# Changing a minibinder against Cytoplasmic protein

Target, Cytoplasmic protein: MQTFLPHASFAASAAVLDPRRLGKQRVEALQVLRAITVPDYGWRHHPAAKMWRGYVPALTAYSLAVTDAWIEAGYADTVRPQLLAFAPEVDGVAQADLELPPWIGDEAVHRSHRSNLVRKDPEFYGPLFPEVPPDLPYVWPPATR

Starting binder: SKEEYYKLMAAIVEEGREDFEEEMRNIRAEFERRLAAGEESARDVFEDKQRYARDVFRVFVAMVAELVREYEASQ

A model of the two together, with the target as the first chain:
Amino acid sequence: MQTFLPHASFAASAAVLDPRRLGKQRVEALQVLRAITVPDYGWRHHPAAKMWRGYVPALTAYSLAVTDAWIEAGYADTVRPQLLAFAPEVDGVAQADLELPPWIGDEAVHRSHRSNLVRKDPEFYGPLFPEVPPDLPYVWPPATR
Amino acid sequence: SKEEYYKLMAAIVEEGREDFEEEMRNIRAEFERRLAAGEESARDVFEDKQRYARDVFRVFVAMVAELVREYEASQ
């Protein structure tokens, strides 16, 4: 369970994901949203849930960015209404106007995500991130809230 | 197309399986390191992390299956 952010920008991150990761991120973002909002959810202590804790509007905006990229690529979607329900106020709001987790823009985090993408599909991501080795571990920011 | 949709949804599930299997390997490698370091909690941590990973994957597959059923109902 991961929220791929090869870049600090949600839209830029969504734009570079291959169809498999893009589609999977829609589902995994919903899992993380449920993990941080539903009491006693089975994996609320997962590292992905911890790094978004207290930032439901920001995570919702991320999830809409990946879902909107999926729709623009021509794929069917039924997830968008479920995602939006977590924070209806973020629809159409620019990322610069959102309260973001403090690790957004931390190069160590974003580079570790690029590294994982290159490892997953070197033919697709290698040309996109030629400076990034494929063997970096994920950086998992701790909960700040 | 329907065929392209089903192929892509199957590929998404397979990607989730590959991630789950990698996570299970990492959990075992961590367990072996903690056990070699003499950590008394090594087994309990290992079993808890395995349950977590299995549950995350099971729910992921169920969510994808639900999305496929919703797509079929919309056709």

All structures and outcomes here are computed predictions, untested by experiment.

## The basic patch and the helix contacts

Q: How is predicted binding affected by the binder changes p.Asp19Glu and p.Phe60Leu?

A: Very negatively. In the starting binder, Asp19 forms salt bridges with target Lys24 and Lys120, while Phe60 rests against target Lys24, Val27, Glu28 and Gln31. The variant cannot be placed reliably, so the longer acid, the lost ring or both may be responsible.

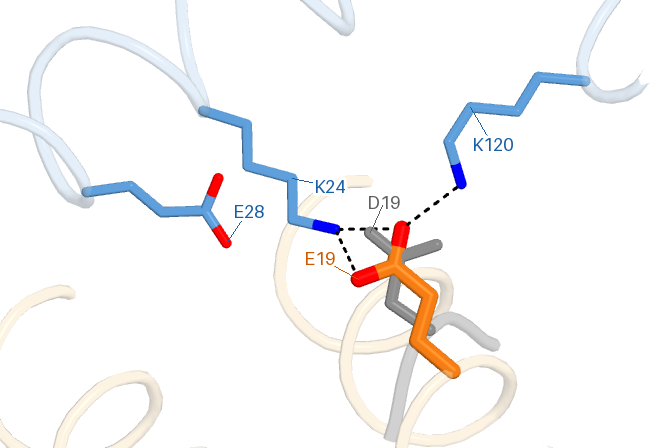
Binder p.Asp19Glu beside target Lys24, Glu28 and Lys120, with the old side chain gray, the new one orange and target residues blue. Each close-up shows one of several predicted models, with close polar atoms joined by dashes; some don't hold up in repeat predictions, and the text doesn't count them.

Q: How would you characterise the predicted outcome of p.Glu15Lys and p.Tyr71Leu?

A: Essentially unchanged binding, so the starting design stays. Binder position 15 loses salt bridges to target Arg21 and Lys120 and brings a positive charge near that arginine. Binder Asp19 gains a bridge to it, perhaps compensating. Binder position 71 trades target Ala76 for Thr78.

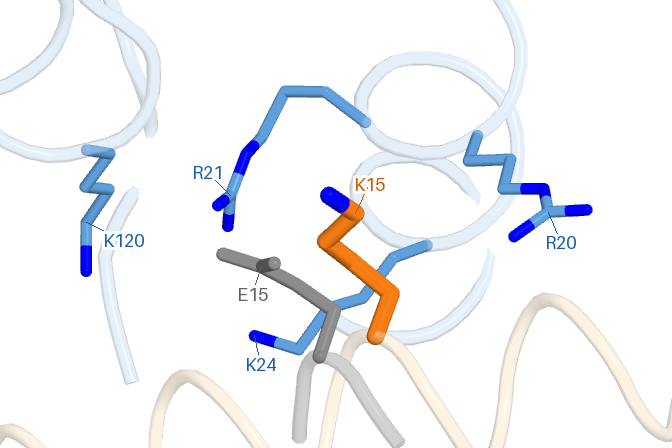
Binder p.Glu15Lys with target Arg20, Arg21, Lys24 and Lys120.

Q: Verdict on p.Asp19Ile, p.Tyr52Trp and p.Asp55Pro?

A: Highly detrimental, as modelled. No dependable pose emerges to explain it. Isoleucine cannot make binder Asp19's salt bridges, and proline may disrupt the binder's second helix, but neither effect is separated from that of the tryptophan.

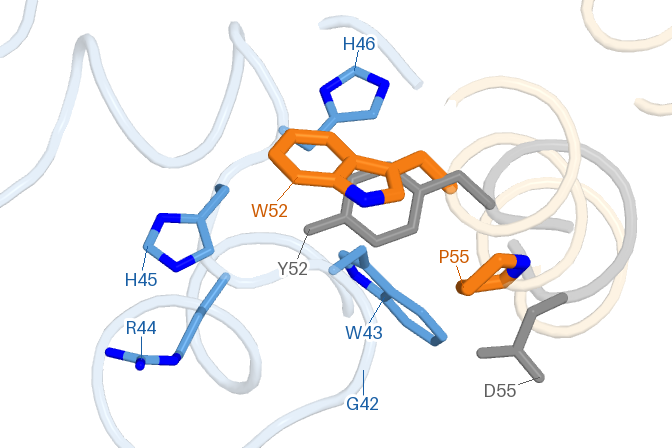
Binder p.Tyr52Trp and p.Asp55Pro, laid onto the earlier pose, near target Trp43 and His46.

Q: True or false: p.Ala11Asp and p.Ile12Asp would favor binding over the best design so far.

A: False; they are predicted to disfavor it strongly. Binder position 11 now only grazes target Arg20, and position 12 loses target Gly23 and Trp70, keeping Lys24. Despite the basic neighbours, these sites probably suit nonpolar side chains, since burying charge is costly.

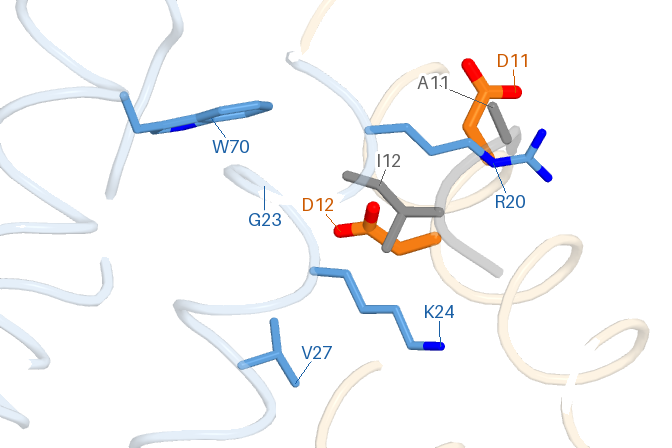
Binder p.Ala11Asp and p.Ile12Asp with target Arg20, Gly23, Lys24 and Trp70.

## Around target Trp43 and Thr78

Q: Does the variant with p.Asp55Thr and p.Glu70Asp hold the target more tightly?

A: Seemingly not; its predicted grip stays similar, and it is not kept. Binder Thr55 makes fuller contact with target Trp43, while the shorter Asp70 still touches target Thr78 but loses the hydrogen bond. These effects may cancel, or both may be small.

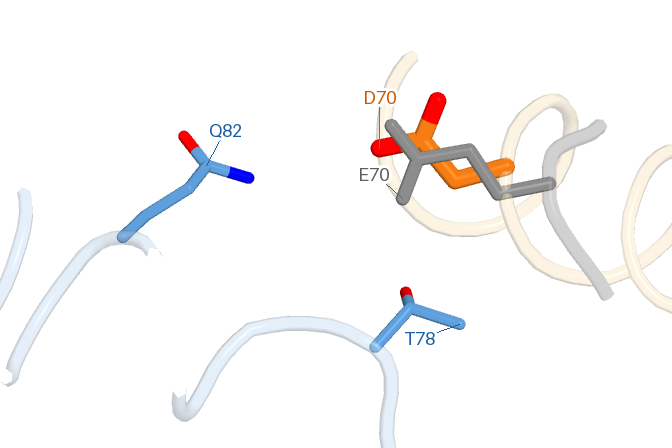
Binder p.Glu70Asp with target Thr78 and Gln82.

Q: How is predicted binding affected by p.Tyr52Met and p.Val56Ile?

A: Very positively, and both changes carry forward. Binder Met52 keeps target Trp43 and His46 but gives up Gly42. Binder Ile56 retains contact with target Met1 and Trp43 and a backbone hydrogen bond to Gln31, and also reaches His46. Flexible methionine and larger isoleucine may fit these rings better, though neither can be credited alone.

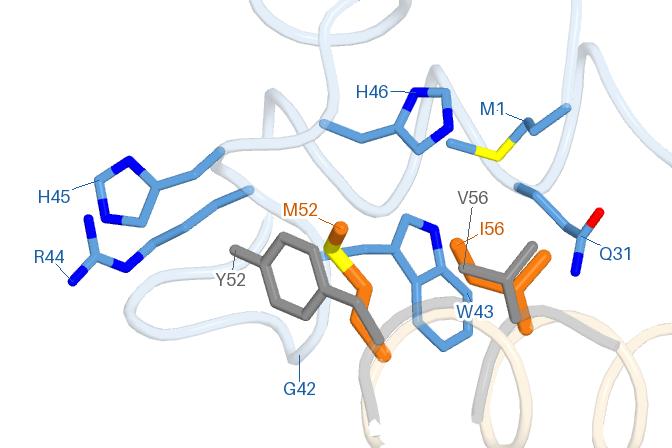
Binder p.Tyr52Met and p.Val56Ile with target Met1, Gln31, Trp43 and His46.

## Along both binder helices

Q: How would you characterise the predicted outcome of p.Ile12Val, p.Glu15Ala and p.Val45Ile?

A: Improved binding, making this the best design so far. Binder Val12 keeps target Arg20, Gly23 and Lys24 but loses Trp70. Binder position 15 gives up salt bridges to target Arg20, Arg21 and Lys120 and simply lies against Arg20. Its smaller size may make room for neighbours, since binder Asp19 now bridges to target Arg21, and binder Glu22 to target Lys120. Binder position 45 has no lasting target contact before or after.

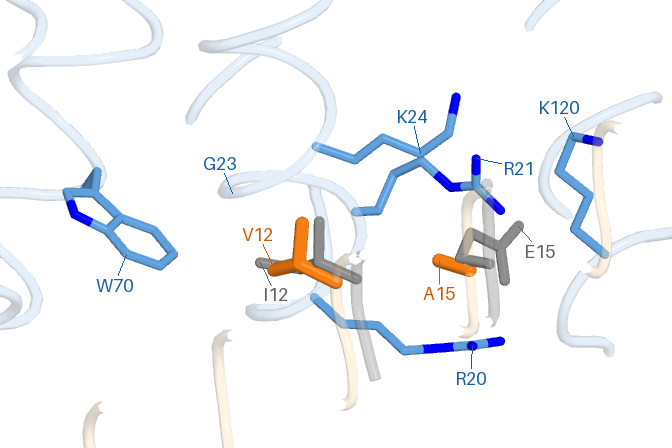
Binder p.Ile12Val and p.Glu15Ala with target Arg20, Arg21, Lys24, Trp70 and Lys120.

Q: Verdict on p.Ile27Leu and p.Ile56Glu?

A: Neutral in the prediction, so neither is kept. Binder Glu56 still touches target Met1 and Trp43 and hydrogen bonds to His46 and the Met1 backbone instead of Gln31, which may offset the cost of its charge. Binder position 27 remains without steady target contact.

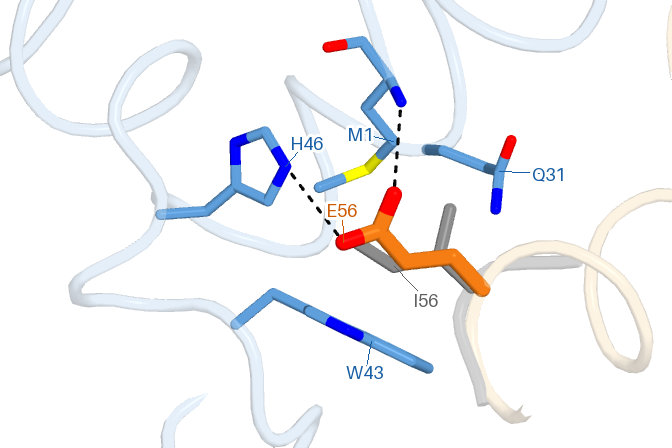
Binder p.Ile56Glu with target Met1, Gln31, Trp43 and His46.

Q: True or false: p.Tyr5Arg, p.Met9Phe and p.Val59Gly would favor binding over the best design so far.

A: False; they are expected to disfavor it. Binder positions 5, 9 and 59 weaken or lose their respective contacts with target Ala76, Trp70 and Trp43. Glycine offers no side chain to cover a ring and may also destabilise the helix.

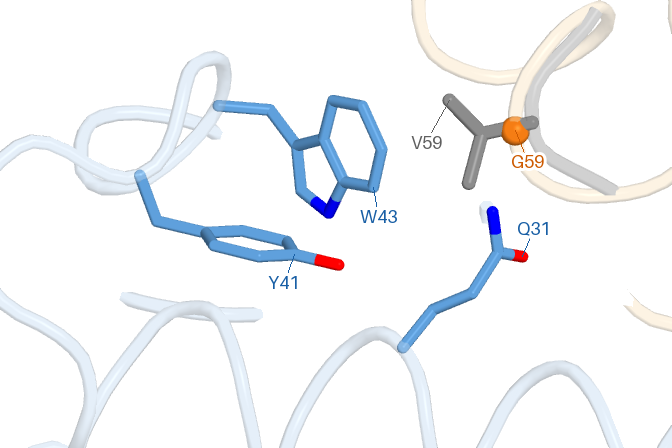
Binder p.Val59Gly with target Gln31, Tyr41 and Trp43.

Q: Does the variant with p.Met9Ile, p.Glu22Gln and p.Glu70Thr hold the target more tightly?

A: Seemingly not; its predicted grip loosens. Binder Ile9 loses target Trp70, uncharged Gln22 loses salt bridges to target Arg119 and Lys120, and Thr70 loses the hydrogen bond to target Thr78. That bond also vanishes with p.Glu70Asp at no evident cost, so the other losses may matter more.

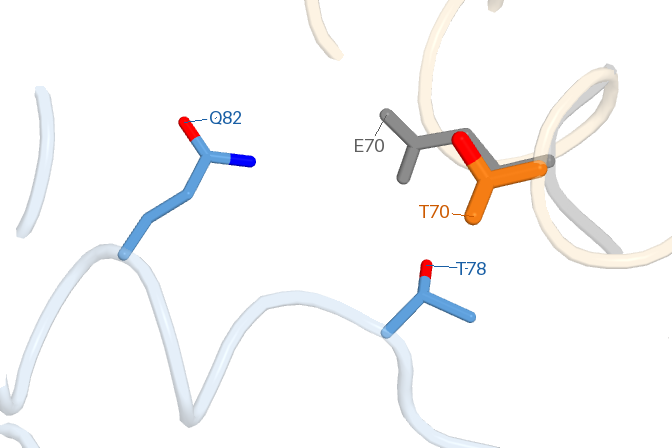
Binder p.Glu70Thr with target Thr78 and Gln82.

Q: How is predicted binding affected by p.Val12Ile, p.Ala15Glu and p.Ile56Glu?

A: Very negatively. Binder Glu15 regains bridges to target Arg21 and Lys120, while binder Asp19 and Glu22 lose theirs to those same residues, suggesting competition among the acids. Binder Ile12 keeps valine's contacts, and Glu56 still touches target Met1 and Trp43. The contacts do not fully explain so large a drop.

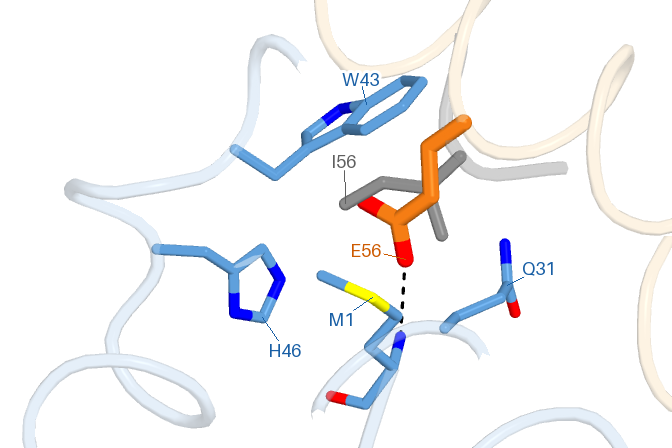
Binder p.Ile56Glu among target Met1, Gln31, Trp43 and His46.

## The target helix from Arg20 to Gln31

Q: How would you characterise the predicted outcome of p.Glu14Tyr, p.Phe60His and p.Tyr71Met?

A: Greatly impaired binding. Binder His60 keeps target Lys24 but loses Val27, which plausibly prefers a less polar ring. Binder positions 14 and 71 have much the same contacts as before, but binder Leu8, Val12 and Ala15 all lose target Arg20.

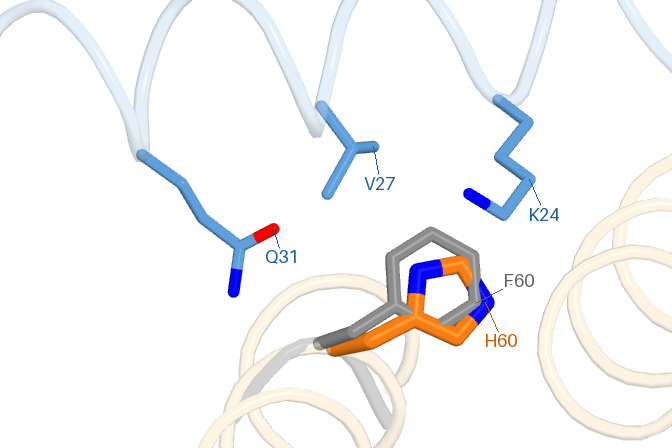
Binder p.Phe60His with target Lys24, Val27 and Gln31.

Q: Verdict on p.Ala15Asp, p.Glu18Phe and p.Leu67Ile?

A: Detrimental, as computed. The pose shifts, and binder Asp15 bridges to target Arg21, Lys24 and Lys120. However, binder Asp19 loses its bridge to target Arg21, Phe18 cannot keep the one to target Arg20, and Ile67 leaves target Val79. The new charge pairs apparently fail to repay these losses.

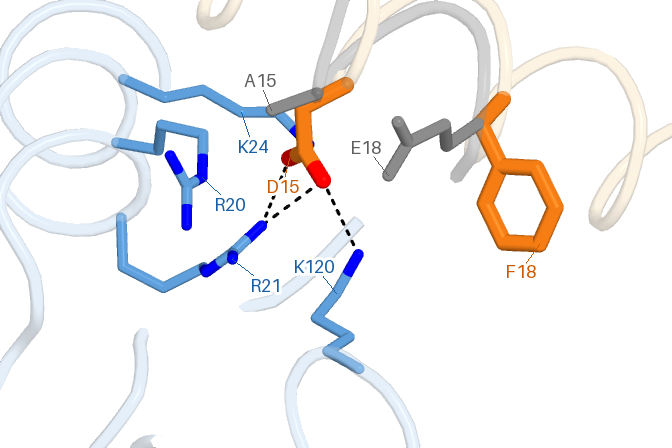
Binder p.Ala15Asp and p.Glu18Phe with target Arg20, Arg21, Lys24 and Lys120.

Q: True or false: p.Tyr5Phe and p.Val12Gln would favor binding over the best design so far.

A: False; they are predicted to disfavor it strongly. Binder Gln12 hydrogen bonds to target Arg26 but loses Arg20 and Lys24, again suggesting a site suited to nonpolar residues. Binder Phe5 only brushes target Ala76, and binder Leu8 and Met9 also lose contacts.

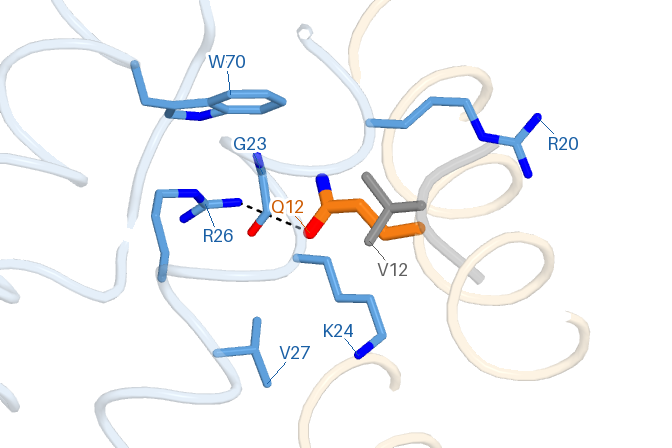
Binder p.Val12Gln with target Arg20, Gly23, Lys24 and Arg26.

Q: Does the variant with p.Ala15Trp, p.Asp19Gln and p.Met52Leu hold the target more tightly?

A: Seemingly not; its modelled grip loosens greatly. Binder Gln19 forfeits salt bridges to target Arg21, Lys24 and Lys120, Leu52 loses target His46, and bulky Trp15 meets only target Arg20, as alanine does. The missing charge is a likely contributor.

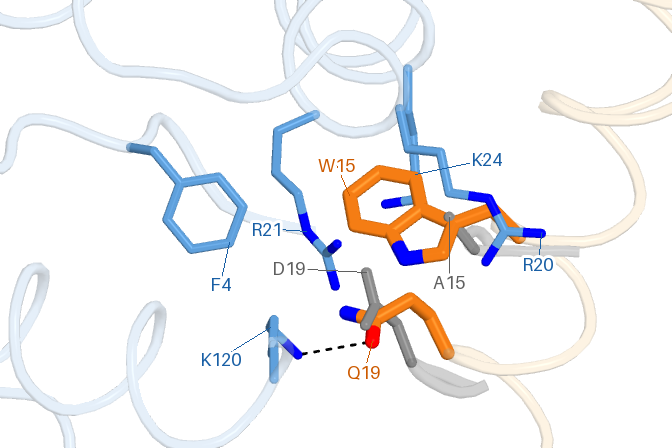
Binder p.Asp19Gln and p.Ala15Trp with target Arg20, Arg21, Lys24 and Lys120.

Q: How is predicted binding affected by p.Ala15Tyr, p.Val59Phe and p.Met63Trp?

A: Negatively. Binder Tyr15 spreads across the target's basic patch, perhaps crowding binder Glu18 and Asp19, which lose their respective bridges to target Arg20 and Arg21. Binder Phe59 keeps target Trp43, and Trp63 trades target Gln31 for Gln82.

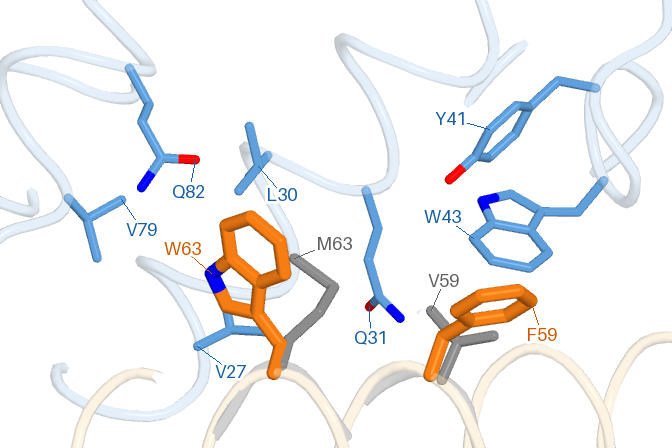
Binder p.Met63Trp and p.Val59Phe with target Val27, Leu30, Gln31, Trp43 and Gln82.

## The whole interface

The best design overall carries p.Ile12Val, p.Glu15Ala, p.Val45Ile, p.Tyr52Met and p.Val56Ile, and is predicted to bind far better than the start, with a confidently modelled interface.

Final binder: SKEEYYKLMAAVVEAGREDFEEEMRNIRAEFERRLAAGEESARDIFEDKQRMARDIFRVFVAMVAELVREYEASQ

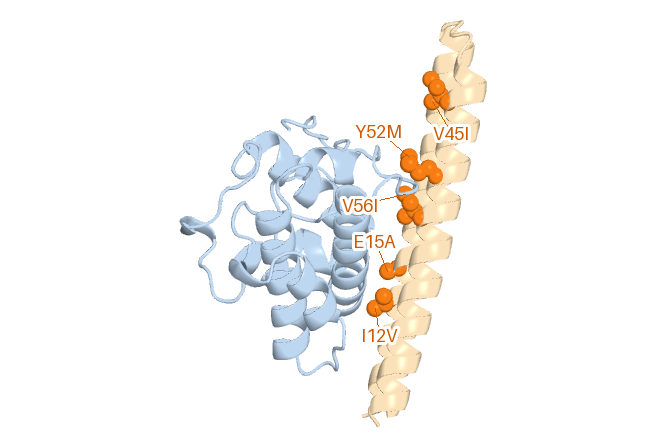
The final complex, with the target pale blue, the binder pale orange and side chains that differ from the start as orange spheres.

On the binder's first helix, the predictions favor acids at 18, 19 and 22, facing target Arg20, Arg21, Lys24, Arg119 and Lys120, with a small alanine at 15. They also favor nonpolar binder residues at 8, 9, 11 and 12, covering the surface from target Pro19 to Lys24 and Trp70.

On the second helix, they favor binder Met52, Ile56 and Val59 around target Trp43, although glutamate at 56 is tolerated in one variant. Hydrophobic binder Phe60, Met63 and Leu67 cover target Val27, Leu30 and Val79.

Because the changes come in groups, lessons about single positions remain inferences. In the binder, the predictions lean against replacing Asp19 or Phe60, polar residues at 12, acidic or bulky residues at 15, and proline or glycine within the second helix.